# Fitting a Minibinder to NusB

Our starting design is a helical minibinder of 68 residues with no reliably predicted position on its target, the transcription antitermination protein NusB from Pseudomonadota.

Target sequence: MGARRHRPRRQGRRRRPCLPCHGGARPPLAEDVSDRPSPSRRQAARLAAVQALYQWQEGQHGPAEIIEQFLGVRTGEAGEGGMRRDADRPLFKDVVEGAAQHKEELEQIVSSALAEDWTWARIDRLVRAILLAGAYELVHRRDVPPRVVINEYVEIAHAFYDQGEPSFINSVLDRVARQVRPAELVK

Starting design: GLSYEEKVEKALKEYEKKYKQPADKLREVFKELSRGEIKKARKIIKKNGISKDSEEMKLIKKLFLPPI

Predicted complex (target, then binder):
């Protein structure tokens, strides 16, 4: 495989031509045109997975029953509330099933990343759901950059917490990522 | 039973009756959460001073997350 590295050129370009703006066509920006779920579709799936894992922690139902309830109820309604019809359903299903299947592994990994004055039992139930979903993606969905995963779950936390919980989740998931994916978090 | 969206609207109407004030800000939060627009939902929550222990946040959690 030949080396095909481009060095950035830093040349003093003085002016760019500016096209007239009166409805004329302009070239599209260079963009990745691969067919993948949009960020909002993936984030809707992550939010729903946190909801499902919150419910699953009650121990009354298996993950398959909870997934069916979410997909059947929420996919029948477009628009306001619940999981969007176009949410990334494969991501949702994978995170809920996978976190449940690997529950003991993920709890051990998260627990090892807690500060000494924290125990799993002291963690708010919603925070536990966010940590399980985030840890699952960090450990088992290695096709997603770890900083993207961490940021997405911290954003979910910010919707519900205004003080220390988002920073706590960020710190714990960062430690998990450094433990299981150290090469991807070079400082 | 009721769909998720119907449960949300029922609870918002109960909120309006109980507190004698519009729930429009809460409707906006639920809309943005359903769209996966968490950054937008977070901004609405913060702008309107919906704190962790507020009745609004309790309602958001109760309806967006399963009860219990």

All structures here are modelled, and all binding effects are predicted from those models, not measured. Each variant is built on and compared with the best design so far, which we call the reference.

## 1. Y4F

Y4F removes the hydroxyl from binder Tyr4, a helix 1 residue with no established target partner. Which word fits the predicted binding, stronger or weaker?

Weaker, so we keep the reference. The aromatic ring survives, but the variant has no dependable pose, and contacts cannot explain the loss.

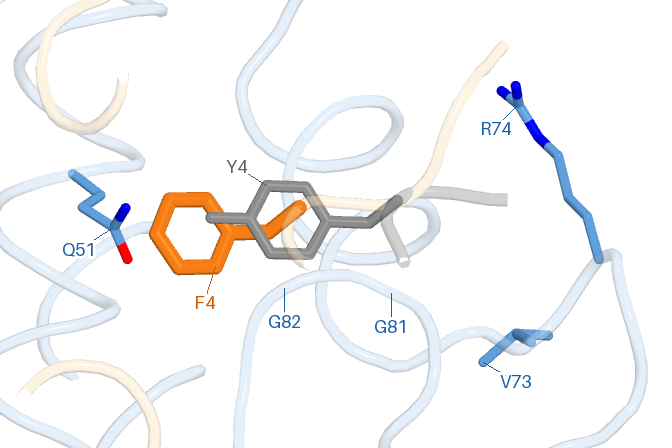
Y4F, with the old side chain gray, the new one orange, and target Gln51, Val73, Arg74, Gly81 and Gly82 blue. Each close-up shows one of several predicted models, with close polar atoms joined by dashes; the text follows the consensus of the predictions, so the two can differ.

## 2. S34Y

S34Y replaces the binder's small Ser34, in helix 2, with a bulky aromatic residue. Is predicted binding better afterward, or not?

Not better; it is about the same, and the reference stays. Tyrosine offers more surface to bury, yet the binder's placement remains uncertain.

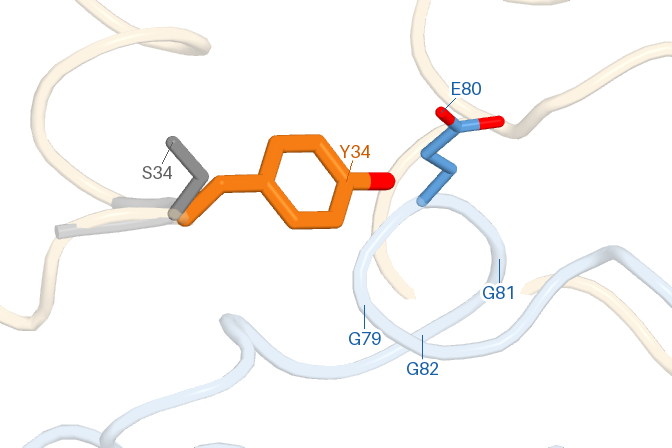
S34Y, shown with target Gly79, Glu80, Gly81 and Gly82.

## 3. E37P

E37P takes the negative charge from binder Glu37 and constrains its loop with proline. Would we regret ordering it?

Probably, since predicted binding gets worse. We keep glutamate. With neither design convincingly docked, we cannot tell whether charge or backbone shape matters more.

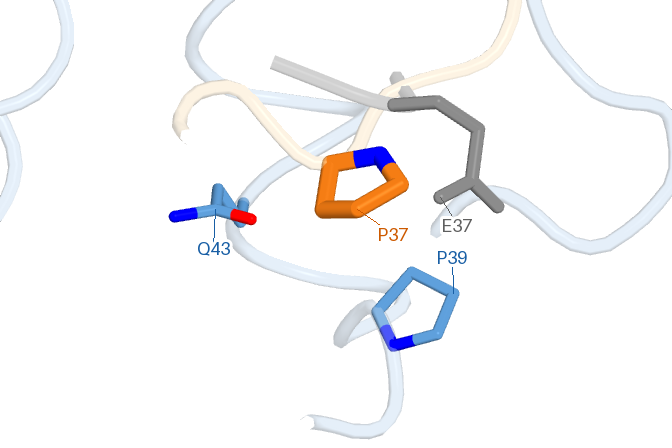
E37P, with the old binder laid onto the new pose, alongside target Pro39 and Gln43.

## 4. F64V

F64V trades the ring of binder Phe64, in helix 4, for a short, branched side chain. What does that do to predicted affinity?

It reduces it, so phenylalanine stays. No clear pose emerges, but valine has less hydrophobic surface and suits helices poorly, and either could contribute.

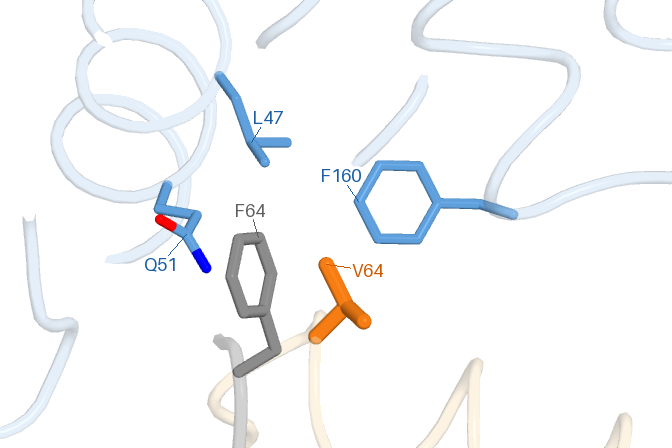
F64V, shown with target Leu47, Gln51 and Phe160.

## 5. E5N

E5N turns the binder's acidic Glu5, in helix 1, into a shorter, neutral amide. Is that bad news for binding?

Neither good nor bad: the prediction is about level, and the reference holds. Removing this charge leaves the docking unresolved.

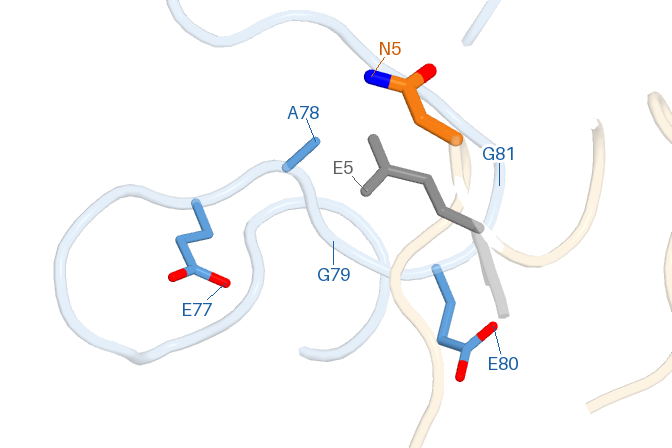
E5N, shown with the target stretch from Glu77 to Gly81.

## 6. K39V

K39V puts a compact hydrophobic residue in place of the binder's long, positive Lys39 in helix 3. Should we expect stronger binding or weaker?

Weaker, by prediction, and we retain lysine. Losing a charge or unsettling the helix might be responsible, though we have no trustworthy contacts to check.

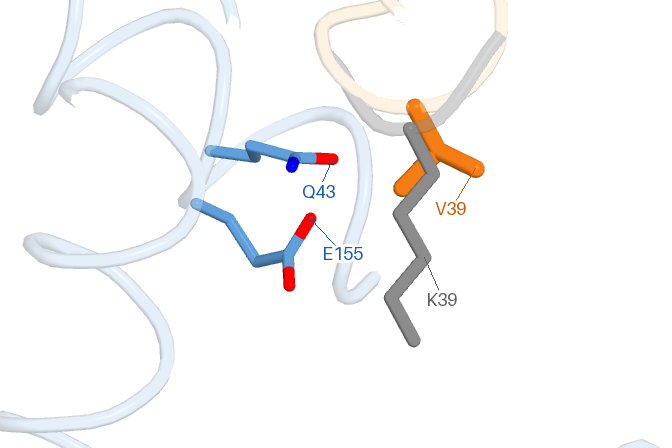
K39V, shown with target Gln43 and Glu155.

## 7. R35V

R35V exchanges binder Arg35, a charged hydrogen bond donor in helix 2, for nonpolar valine. Does modelled binding improve?

No, it worsens, and arginine stays. The binder still lacks a definite position, so the cause remains open.

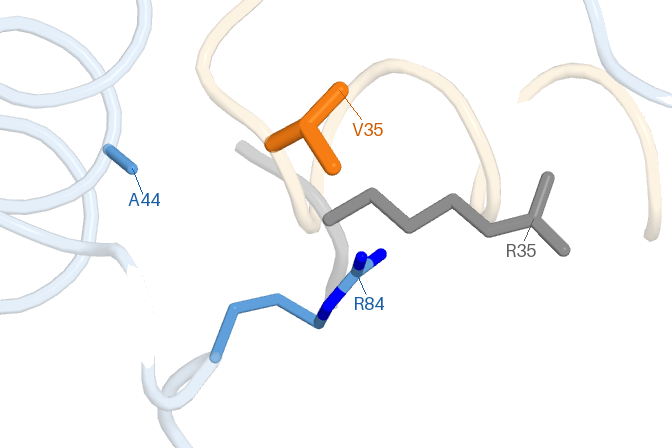
R35V, shown with target Ala44 and Arg84.

## 8. I38T+F64I

I38T+F64I makes binder Ile38 in helix 3 smaller and more polar, and removes the ring of Phe64 in helix 4. Neither has an established partner. Is this an order we would regret?

Probably, because computed binding declines. Both mutations are dropped. The pose is still uncertain; reduced hydrophobic surface is a plausible cause, but we cannot blame either mutation alone.

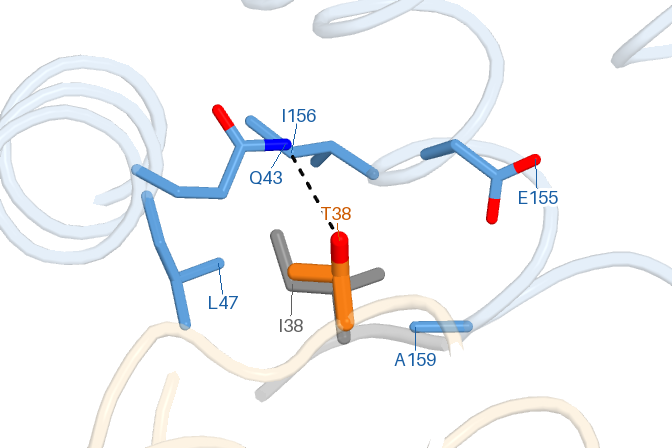
I38T, shown with target Gln43, Leu47, Glu155, Ile156 and Ala159.

## 9. S34N

S34N returns to binder Ser34 in helix 2, replacing its hydroxyl with an amide. What happens to predicted affinity?

Very little, so the starting design remains our reference. Neither asparagine nor tyrosine settles the pose, suggesting that this position has little influence in this background.

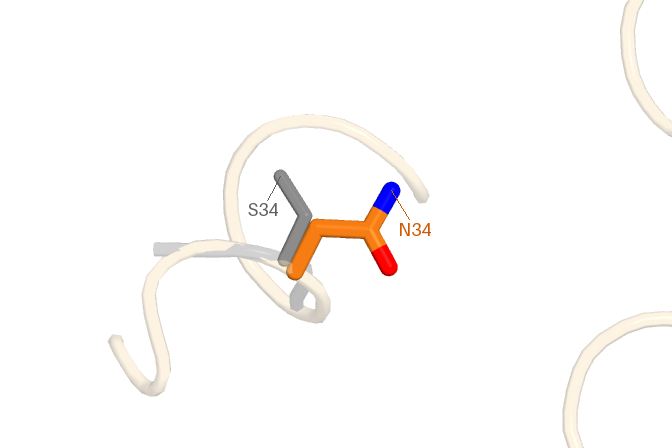
S34N, with the old binder laid onto the new pose and no target residue close enough to draw.

## 10. K52S

K52S shortens binder Lys52, a loop residue with no established partner, to a neutral serine. Is this bad news for binding?

No, it is very good news: predicted binding is far better, and this variant becomes the reference. Ser52 rests against target Tyr161 and hydrogen bonds to target Asp162, both through backbone and through a further polar contact.

You might expect lysine to suit an aspartate neighbor. A likely explanation is that fit matters more here, with short serine letting the two loops approach closely enough to hydrogen bond.

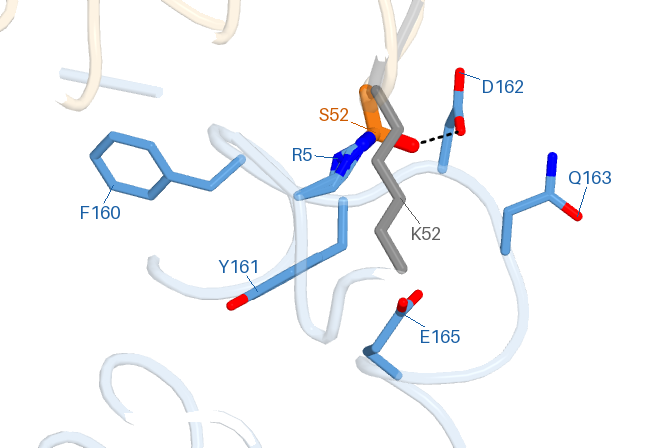
K52S, shown with target Arg5, Phe160, Tyr161, Asp162, Gln163 and Glu165.

## 11. K61Y

K61Y places an aromatic ring at binder Lys61, which lies in helix 4 against target Phe160. Stronger or weaker?

Far weaker in the prediction, so the K52S reference stands. The variant loses its well-defined pose. Lysine's flexible hydrocarbon stem can lie along an aromatic ring, and the broader, stiffer tyrosine may not fit that space.

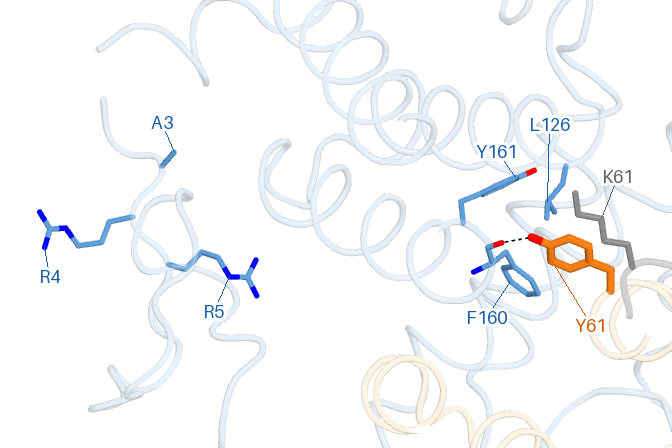
K61Y, shown with target residues including Leu126, Phe160 and Tyr161.

## 12. Y4R+S51H

Y4R+S51H changes binder Tyr4, which leans on target Gly81 from helix 1, and binder Ser51, a loop residue that just grazes target Asp162. Is predicted binding better, or not?

Better, yes, and both mutations join the reference. His51 hydrogen bonds to target Asp162, while Arg4 only brushes target Gln51, Glu80 and Gly81. Elsewhere, binder Leu65 gains a backbone hydrogen bond to target Gln55, and binder Arg42 gains packing against target Ala159 while losing its hydrogen bond to His158.

Histidine's longer reach toward the carboxylate may help, but the mutations arrive together, so neither can claim the gain.

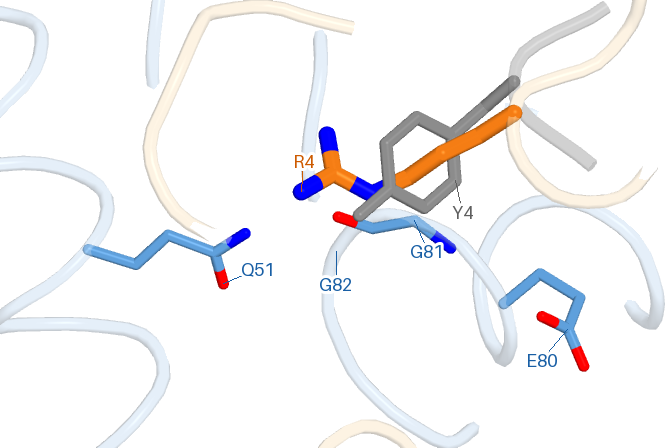
Y4R, shown with target Gln51, Glu80, Gly81 and Gly82.

## 13. L33V+K61R

L33V+K61R makes conservative substitutions at binder Leu33 in helix 2 and Lys61 in helix 4, both of which press against target Phe160. Would we be sorry to order this one?

Probably: predicted binding is far worse, and we keep the reference. The binder no longer docks convincingly. Valine may fall short of the ring, or arginine's broad tip may crowd it. We cannot separate these effects, but together with K61Y they suggest that packing around Phe160 is sensitive to shape.

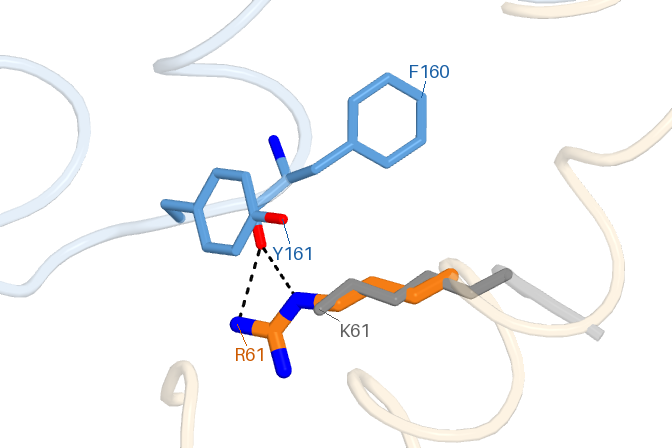
K61R, shown with target Phe160 and Tyr161.

## 14. P66N

P66N replaces binder Pro66, a loop residue near the C terminus that makes a backbone hydrogen bond to target Gln55. What does this do to computed affinity?

It raises it, and P66N is carried forward. Yet Asn66 lacks that hydrogen bond and only skims target Tyr54, Gln55 and Arg125. The contacts do not explain the gain; perhaps removing proline's ring lets the tail settle more comfortably.

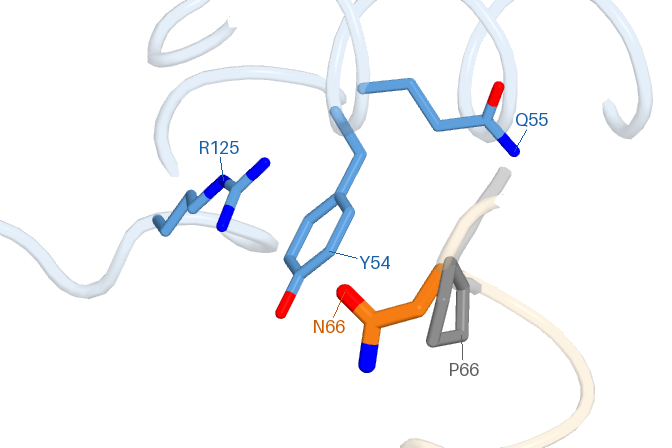
P66N, shown with target Tyr54, Gln55 and Arg125.

## 15. P67N

P67N changes the next loop residue, binder Pro67, which sits against target Gln55. Does this spell bad news for binding?

No, good news: predicted binding improves, and the variant becomes the reference. Asn67 hydrogen bonds to target Gln69. Unlike proline's ring, its amide can donate and accept hydrogen bonds, which probably suits this polar patch.

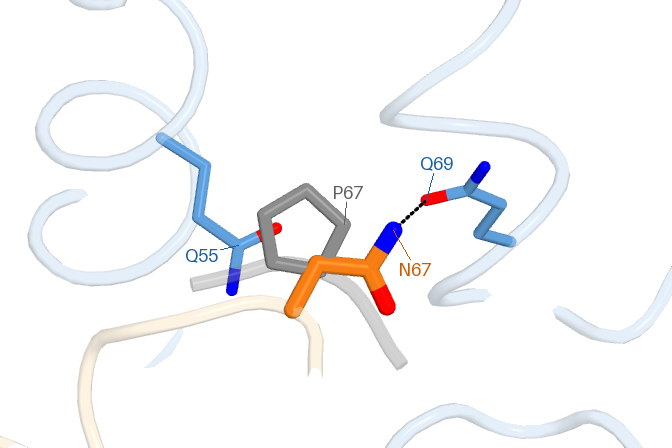
P67N, shown with target Gln55 and Gln69.

## What does NusB want from a binder?

The best design overall carries Y4R+S51H+K52S+P66N+P67N. It has a confidently modelled interface and is predicted to bind far better than the starting design.

Final sequence: GLSREEKVEKALKEYEKKYKQPADKLREVFKELSRGEIKKARKIIKKNGIHSDSEEMKLIKKLFLNNI

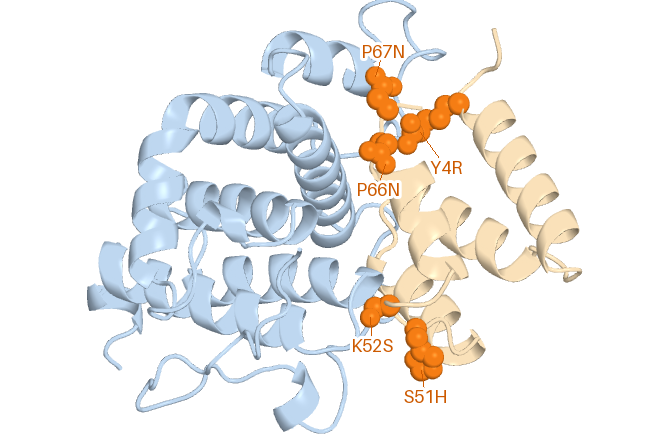
The whole final complex, with the target pale blue, the binder pale orange, and side chains that differ from the start as orange spheres.

The predictions favor hydrogen bonding residues facing the target's Tyr161 and Asp162 loop. A small serine at binder position 52 brings the large gain, and His51 also reaches Asp162. In the binder's tail, they favor asparagine over proline at 66 and 67.

The modelled interface has a hydrophobic center. Binder Leu33, Met57, Lys61 and Phe64 gather around target Phe160. Binder Ile38 and Phe64 cover target Leu47, while binder Leu65 meets target Tyr54 and Leu126. Complementary charges flank this center: binder Lys39 and Arg42 form salt bridges with target Glu155, and binder Glu37 pairs with target Arg84, which also shares a backbone hydrogen bond with binder Arg35.

What should we avoid? The predictions disfavor valine at binder positions 35, 39 and 64, proline at 37 and, in the starting background, phenylalanine at 4. Most strongly, they disfavor K61Y and L33V+K61R, so even substitutions that look conservative deserve caution around target Phe160.